# A minibinder interface on the RES domain-containing protein of Enemella evansiae

## The starting design

The starting design is a 66-residue minibinder that rests its first and third helices, together with a loop, against the RES domain-containing protein of Enemella evansiae. All structures and binding outcomes described here come from calculation, not experiment.

Target sequence: MTSKAPAAPPEPLRRSDSDVVAWQQPLVRIFKTSGAHALPWNELRSFGPLSLCRWDPMPEPAREYPQHGVMYAASTLATALAEVGQATRTIDIHTGQPAYLIWQPTRPLRLLDLTGRWLIRHQAATALMHGERATCRAWARAIHGQWPDLDGILTNSTMTNDHAVTLFNPARDSFPARPTRTGRLDLPILTALIDAISTEIGYSVPRVPPI

Starting binder: EREGFRKVLQILLDGAIDNDSENLSPKIARALIEFTKRAKAGMKNPDFRKALQGVIDAFEQYLAEQ

The two are predicted to dock like this:
């Protein structure tokens, strides 16, 4: 039997200054430029929790929670691609006209570092980040509830082991007016690279016949 | 070899994005092709080799359309 993450976080949570890191490096996400549920590129999602989302801070049941906005971002484009396709094991480059988005926060983000020793000190292992999504969301709720001024959490991607960032509502004031760079995923050069990434991680990229 | 393949892809993604993937200069495209060919030559996994050949083919098609 493998070791597993705790079902619920201990209360109260504790931290030291070194558990909160400053992050101002570029962030990357994949976003839909069209479709019924498209949000502005810099708007956090307030509806949730969503069952496929690991770190949604909203309480149950799923509904709009204006104080519990969330956005998922990665430190690299390869990681952002891997995370988007994780649930379906596919990278859909067509539905919603998806694009990559890169931006640099306008100020240092205050992130609780789940990649360091903080989880161990709360009798959890780094395996929490690979555990059941409902368990991760319980931890996100506890973190958000106890420290509502944090900009989010720093984690590792389960797919690439690169840094990943989950932003909470305080981070809303950290977006520049425009992203550093954005572009459609269906560009031929990018499509070939996405196909190659899919080969590495065992995903598929649904074929669209040439027109 | 999987970790090396992932690093190659990240280098190629960064190169394409940093050099304007919609308007990649022929010089940069050729450099990325040469890098990819060398990486493919070092791969044993046939799926990885095939994926890198697909990348080479895409860059070469891009050049032919310039």
């Amino acid at each position: 039997m493998t070791s597993k993450a705790p079902a619920a976080p201990p209360e109260p949570l504790r931290r030291s200054d070194s558990d909160v890191v400053a992050w101002q490096q570029p962030l990357v996400r994949i976003f839909k430029t069209s479709g019924a549920h498209a949000l502005p590129w810099n708007e956090l999602r307030s509806f949730g929790p969503l069952s496929l989302c690991r770190w949604d801070p909203m309480p149950e049941p799923a509904r709009e929670y204006p104080q519990h906005g969330v956005m998922y971002a990665a430190s690299t484009l390869a990681t952002a691609l891997a995370e988007v396709g994780q649930a379906t094991r596919t990278i859909d480059i067509h539905t919603g006209q998806p694009a990559y988005l890169i931006w640099q926060p306008t100020r240092p983000l205050r992130l609780l570092d789940l990649t360091g020793r903080w989880l161990i000190r709360h009798q959890a292992a780094t395996a929490l980040m690979h555990g059941e999504r409902a368990t991760c969301r319980a931890w996100a709720r506890a973190i958000h509830g106890q420290w509502p001024d944090l900009d989010g959490i720093l984690t590792n991607s389960t797919m690439t082991n690169d840094h990943a960032v989950t932003l909470f509502n305080p981070a809303r004031d950290s977006f520049p007016a425009r992203p550093t760079r954005t572009g459609r995923l269906d560009l031929p050069i990018l499509t070939a690279l996405i196909d190659a990434i899919s080969t590495e991680i065992g995903y598929s990229v649904p074929r669209v016949p040439p027109i | 070899e999987r970790e090396g393949f992932r690093k190659v892809l990240q280098i190629l993604l960064d190169g394409a994005i940093d050099n304007d993937s919609e308007n990649l200069s022929p010089k940069i495209a050729r450099a990325l092709i040469e890098f990819t060919k060398r990486a493919k030559a070092g791969m044993k996994n046939p799926d990885f080799r095939k994926a890198l050949q697909g990348v080479i083919d895409a860059f070469e098609q891009y050049l032919a359309e310039q």

Both helices lie along a helical stretch of the target running from Pro188 to Ile201. In binder helix 1, Arg2 and Arg6 meet the target's Glu200, while Phe5, Leu9, Leu12 and Leu13 cover Leu193, Ala196 and Ile197 between them. Ile17 reaches the target strands carrying Tyr100 and Arg181. Helix 3 presents Phe48, Ala51, Val55, Phe59 and Tyr62 to a strip extending from the target's Thr199 to Ile189.

Each mutant is built on, and compared with, the best design so far, called the incumbent. Throughout, residues numbered up to 66 belong to the binder, and those with higher numbers to the target.

## Helix 1 and its neighbors on helix 3

The first mutant is Q10M+I17M+F59M. In the starting design Gln10 touches the target's Thr76, Phe59 covers Ile189, and Ile17 lies against Leu77, Tyr100 and Arg181, with a backbone hydrogen bond to the last. Predicted affinity decreases sharply. Met10 finds no stable partner, Met17 exchanges Leu77 for Ile102, and Met59 stays on Ile189. Three flexible side chains may fit less snugly than those they replace, but their effects cannot be separated.

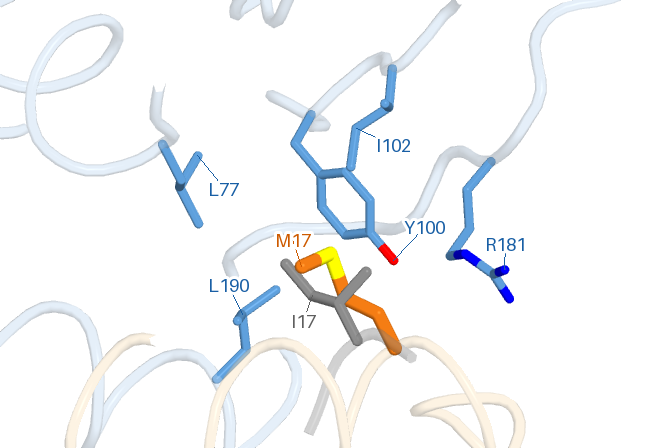
The I17M replacement, with the old side chain in gray, the new one in orange, and target residues including Leu77, Tyr100, Ile102 and Arg181 in blue. In every panel, a dashed line is a polar contact in that particular model; some don't hold up in repeat predictions, and the text doesn't count them.

G54R changes a helix 3 glycine that only grazes the target's Ala192. The calculation is essentially indifferent to it. Arg54 forms a salt bridge with Asp195, and Ser21 settles on Leu190. An ion pair at the rim may earn little because water already solvates both charges well. The starting design remains the incumbent.

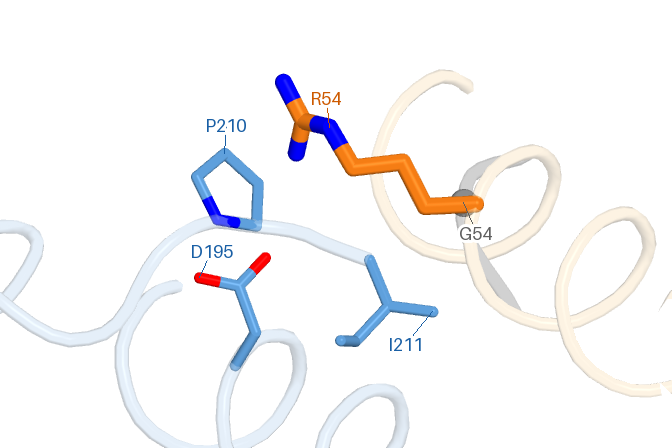
G54R beside the target's Asp195, Pro210 and Ile211.

In R6M+F48M+V55T, the outgoing Arg6 touches Thr160 and forms a salt bridge with Glu200, Phe48 rests on Thr199, and Val55 covers Ala192 and Leu193. This mutant underperforms in silico. Met6 still touches Glu200 but cannot pair with its charge, Met48 leaves Thr199, and Thr55 keeps only Leu193. Although Arg2 picks up a salt bridge to Glu200, the thinner packing and the hydroxyl introduced at a nonpolar site plausibly outweigh it.

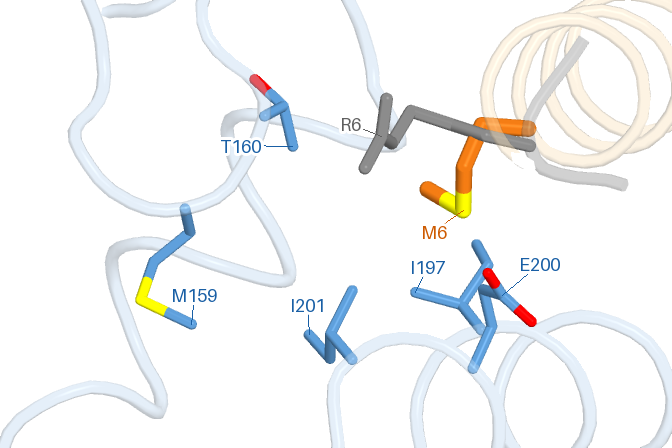
R6M near the target's Thr160, Ile197 and Glu200.

## The end of helix 1 and the adjoining loop

L12I+L13M+S21R alters Leu12, which touches the target's Leu193; Leu13, which sits among Leu77, Ala78, Leu193 and Ile197; and the loop residue Ser21, which skims Tyr100, Leu187, Ile189 and Leu190. The combination is disfavored by the calculation. Ile12 keeps its partner, but Met13 loses Ala78 and Arg21 makes no lasting contact. Ile17 also releases Leu77, and Glu22 releases Leu187. A charge facing so hydrophobic a patch is one possible cause.

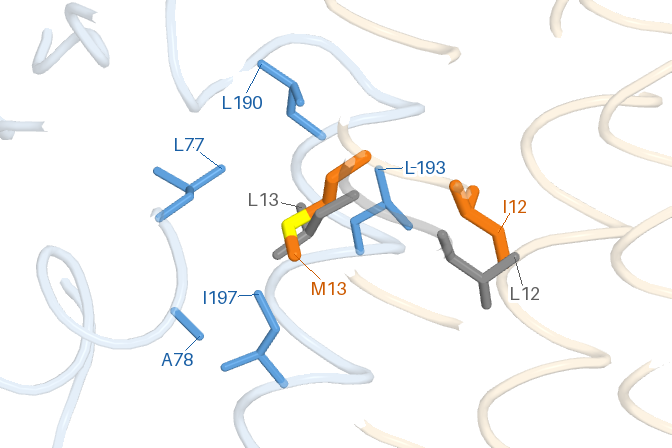
L13M and L12I against the target's Leu77, Ala78, Leu193 and Ile197.

I17W places a much larger side chain where isoleucine meets Leu77, Tyr100 and Arg181. Predicted affinity decreases. Trp17 preserves those contacts and the backbone hydrogen bond, and even adds Ile102, while the distant Arg2 stops packing against Glu200. The local contacts do not explain the decline, though the bulky ring might shift the helix slightly.

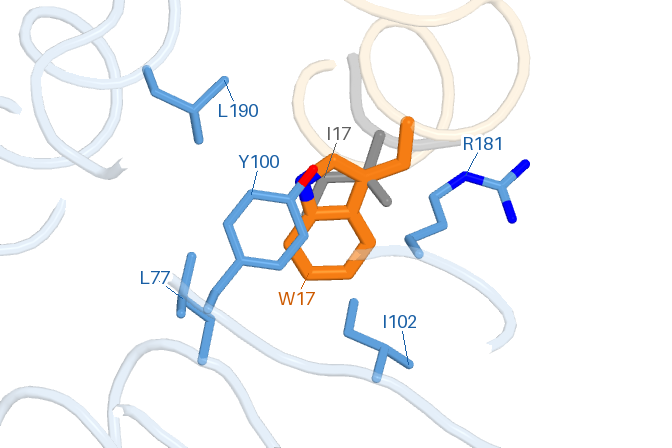
I17W among the target's Leu77, Tyr100, Ile102 and Arg181.

I17V+S21I+V55I shortens that same isoleucine, replaces the serine that skims the hydrophobic patch, and lengthens the valine lying on Ala192 and Leu193. The mutant outperforms the starting design in silico and becomes the incumbent. Val17 retains only Tyr100, Ile21 now packs against Ile189 and Leu190, and Ile55 keeps the valine's partners. Arg2 trades its hydrogen bond to the Glu200 backbone for a salt bridge with that residue and contacts with Tyr203 and Ser204. Better burial of nonpolar target surface is a reasonable explanation, although no one replacement can be credited.

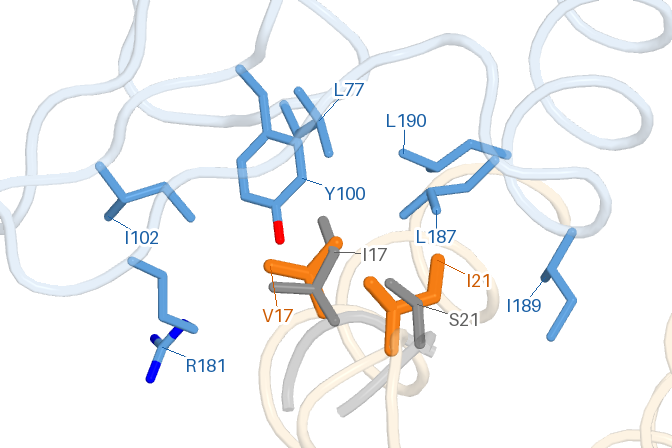
I17V and S21I with the target's Tyr100, Arg181, Leu187, Ile189 and Leu190.

## Along the target helix

A51F enlarges a helix 3 alanine that sits directly against the target's Ala196. The calculation strongly disfavors it. Phe51 spreads over Asp195, Ala196 and Thr199, while Arg2 loses Tyr203 and Ser204. The helices probably approach too closely here to admit a ring without moving apart, so touching more residues need not mean a better fit.

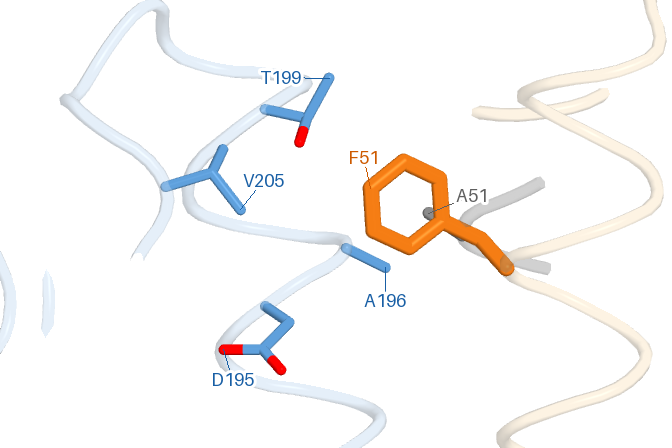
A51F facing the target's Asp195, Ala196 and Thr199.

F5L+D20G+F59L replaces Phe5, on Ala196 and Glu200; the loop residue Asp20, which has no consistent target partner; and Phe59, on Ile189. Predicted affinity is about unchanged, and the incumbent stays. Leu5 keeps only Glu200, Gly20 brushes Arg181, and Leu59 still covers Ile189. Neither aromatic ring appears essential, unless gains and losses within the trio cancel.

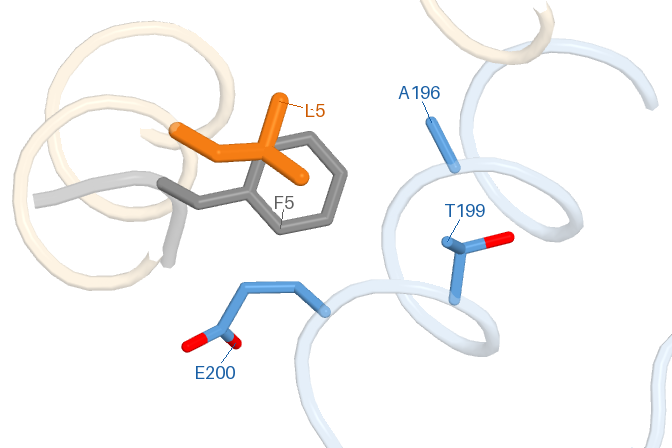
F5L next to the target's Ala196, Thr199 and Glu200.

R2N+L9I+I55Q acts on both helices. In the incumbent, Arg2 engages Glu200, Tyr203 and Ser204, Leu9 covers Ala196 and Ile197, and Ile55 covers Ala192 and Leu193. The mutant underperforms badly in silico. No reliable binding geometry emerges, so new contacts cannot be described. The lost charge, the altered branching at position 9 and the polar amide at position 55 could each contribute.

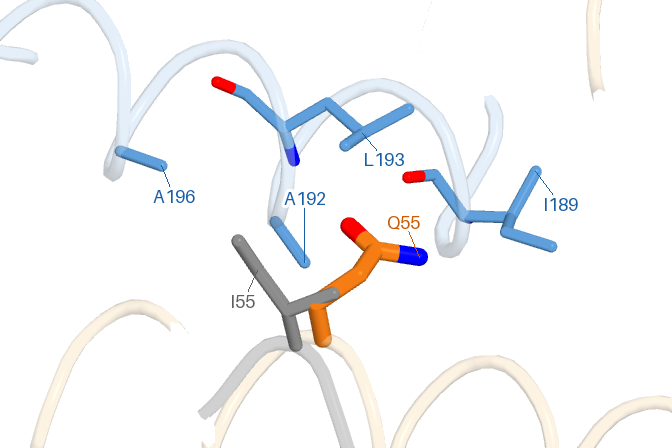
I55Q with the target's Ile189, Ala192, Leu193 and Ala196.

D47E adds a methylene to a helix 3 aspartate that hydrogen bonds to the target's Tyr203. It is neither favored nor disfavored to any real degree, and is not retained. Glu47 gives up the bond and only grazes Thr199, suggesting that this peripheral interaction contributes little.

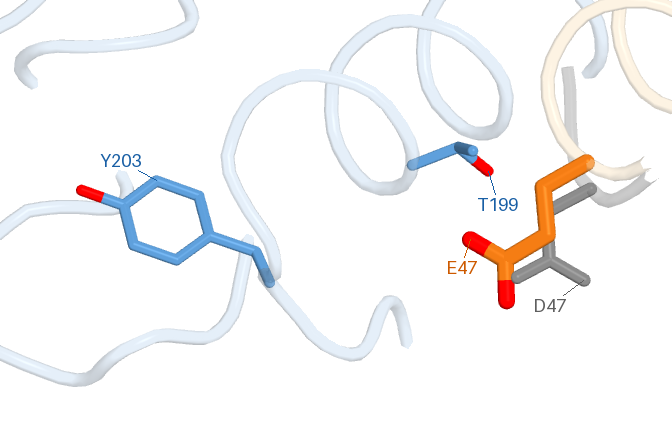
D47E near the target's Thr199 and Tyr203.

L13I moves the branch point of a leucine that, in the incumbent, contacts Leu77, Ala78, Leu81, Leu193 and Ile197. In silico the two designs perform alike, so leucine stays. Ile13 keeps all these partners except Leu81. The pocket seems to accept either shape at this size and hydrophobicity.

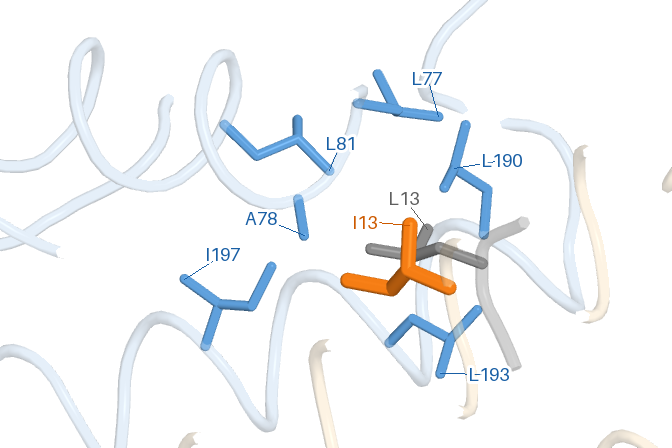
L13I among the target's Leu77, Ala78, Leu81, Leu193 and Ile197.

## The hydrophobic surface around Leu193

L12F+I21V+E22D enlarges Leu12, on the target's Leu193, and shortens two loop residues: Ile21, on Ile189 and Leu190, and Glu22, on Leu187. A large decrease in predicted affinity follows. Phe12 and Asp22 keep their predecessors' partners, whereas Val21 no longer reaches Leu190 and Arg2 leaves Tyr203 and Ser204. Crowding at position 12 or weaker loop packing may be responsible, but the modest contact changes do not account for so steep a fall.

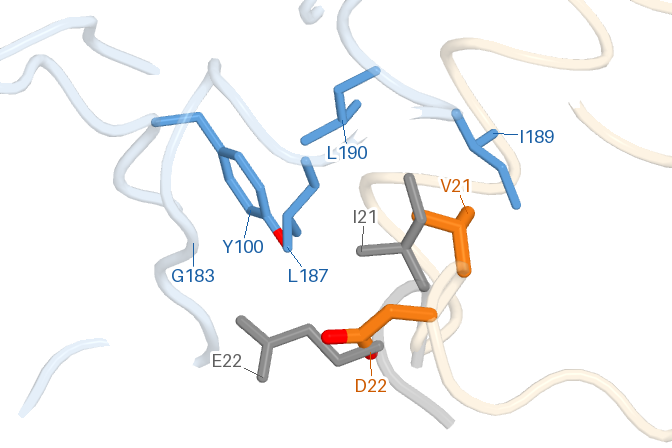
I21V and E22D beside the target's Leu187, Ile189 and Leu190.

L9M substitutes an unbranched chain for the leucine covering Ala196 and Ile197. The incumbent is favored over this mutant by the calculation. Met9 holds both contacts and adds Leu193, and Arg2 again moves off Tyr203 and Ser204. The contacts offer no clear reason; leucine may simply fill the site with less loss of side-chain freedom.

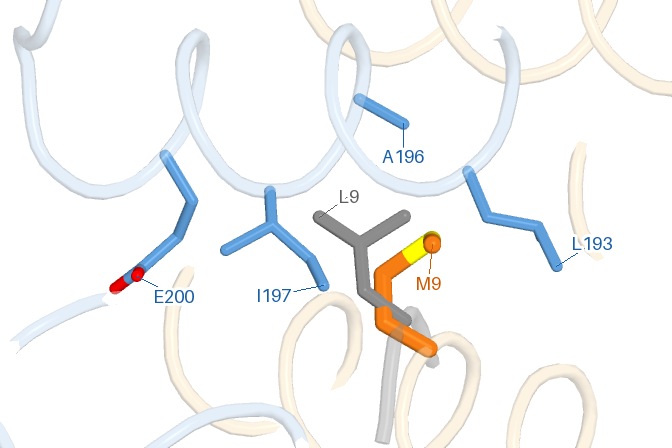
L9M against the target's Leu193, Ala196 and Ile197.

I55W puts an indole in place of the isoleucine on Ala192 and Leu193. Predicted affinity drops steeply, and the binder cannot be placed on the target with any certainty. The ring is probably too large for the gap between the helices. Taken with the threonine and glutamine mutants, which carry other replacements too, this suggests a site for a moderately sized aliphatic residue.

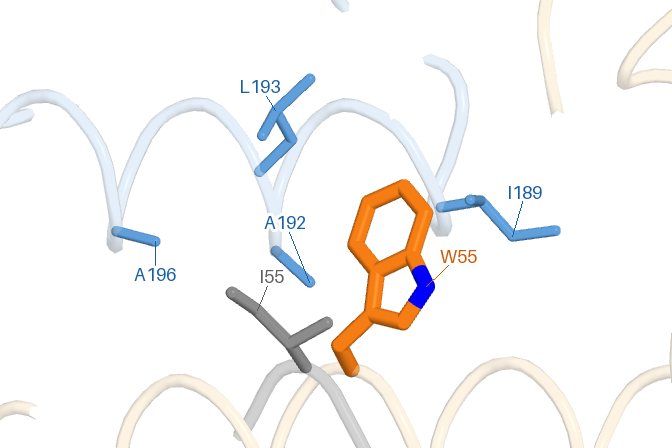
I55W with the target's Ile189, Ala192, Leu193 and Ala196.

L9W+I21F+A58Y introduces aromatics at Leu9, on Ala196 and Ile197; at Ile21, on Ile189 and Leu190; and at Ala58, which lightly touches Pro188, Ile189 and Ala192. This mutant is heavily disfavored by the calculation and yields no dependable model of the complex. Overfilling of the interface is likely, though which ring causes it is unresolved.

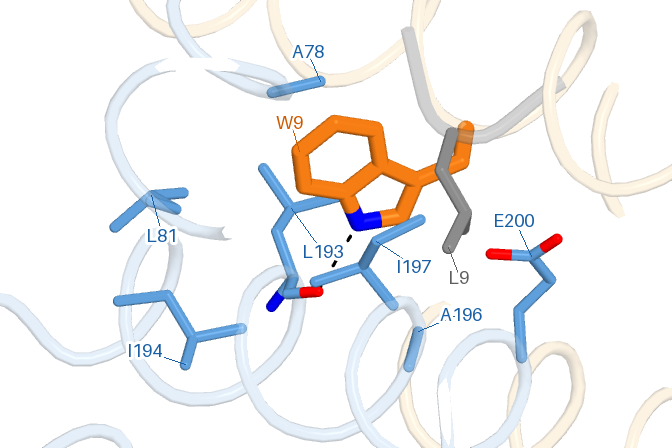
L9W with the target's Leu81, Leu193, Ala196 and Ile197.

L13F brings an aromatic ring to the leucine site bounded by Leu77, Ala78, Leu81, Leu193 and Ile197. Predicted affinity increases, and this mutant becomes the incumbent. Phe13 keeps Leu77 and Leu193 but exchanges the other partners for Tyr100, Ile102 and Leu190. Arg2 leaves Tyr203 and Ser204, so those contacts are evidently dispensable. Meanwhile Arg2, Arg6 and Gln10 gain hydrogen bonds to the backbone of Glu200, Thr160 and Leu77, respectively. The ring appears to fill a hydrophobic recess that leucine and isoleucine do not reach, perhaps seating the whole helix better.

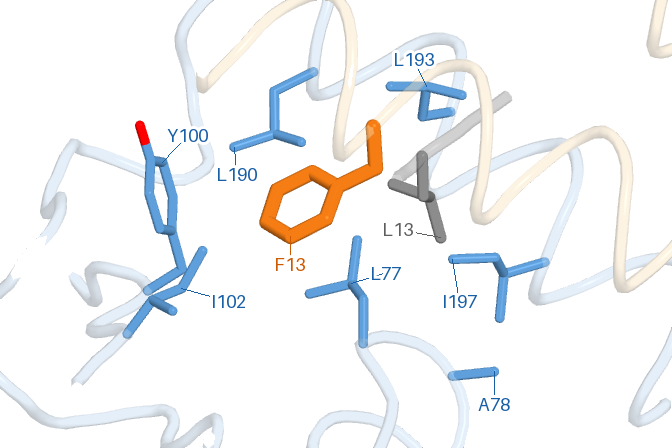
L13F among the target's Leu77, Tyr100, Ile102, Leu190 and Leu193.

F13Y adds a hydroxyl to the ring now enclosed by Leu77, Tyr100, Ile102, Leu190 and Leu193. It underperforms the incumbent by a wide margin in silico. Tyr13 lies instead against Thr76 and Leu77, hydrogen bonding to the latter's backbone. Phe5 loses Ala196 and Arg6 its bond to Thr160, although Asp20 gains a salt bridge with Arg181. Burying a hydroxyl in the nonpolar recess is presumably costly enough to turn the ring away from it.

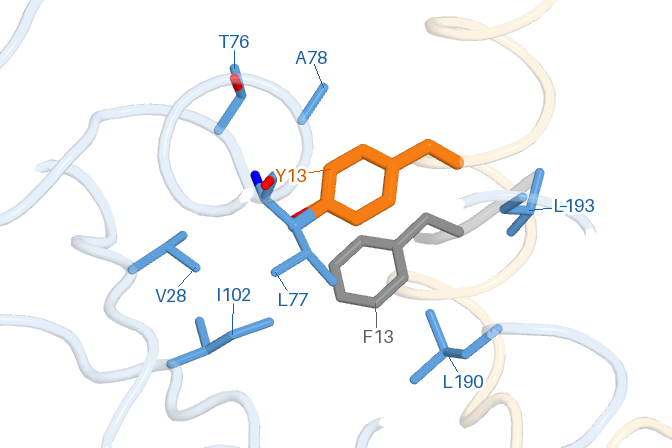
F13Y with the target's Thr76, Leu77, Ile102, Leu190 and Leu193.

## The interface as a whole

The best design overall is L13F+I17V+S21I+V55I. The calculation favors it greatly over the starting design and models its interface with confidence.

Final binder: EREGFRKVLQILFDGAVDNDIENLSPKIARALIEFTKRAKAGMKNPDFRKALQGIIDAFEQYLAEQ

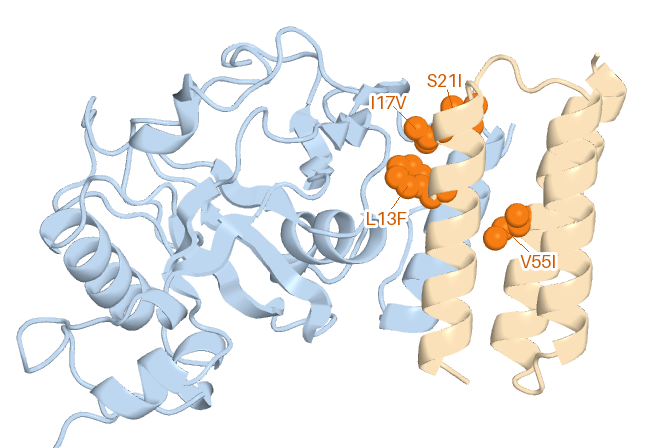
The final complex, with the target in pale blue, the binder in pale orange, and side chains that differ from the start as orange spheres.

The predictions favor a hydrophobic center with closely matched side-chain sizes. Binder position 13 does best with phenylalanine, reaching the target's Leu77, Tyr100, Ile102, Leu190 and Leu193. Around it, leucines at 9 and 12 and isoleucine at 55 cover Ala192, Leu193, Ala196 and Ile197, while position 51 stays small opposite Ala196. Valine at 17 and isoleucine at 21 are favored in combination with Ile55; in the final model they rest on Tyr100 and Arg181, and on Leu187, respectively. Nonpolar contact from positions 59 and 62 covers Ile189.

The polar contacts lie at the edges. Arginines at binder positions 2 and 6 pair with the target's Glu200, Arg6 also with Asp162, and Gln10 bonds to the Leu77 backbone, though none of these is tested alone. The replacements at rim positions 47 and 54 bring no predicted benefit. The calculations argue against a hydroxyl on the ring at 13, large aromatics at 17, 51 or 55, and methionine at 9, and more tentatively against polar or charged side chains at 21 and 55.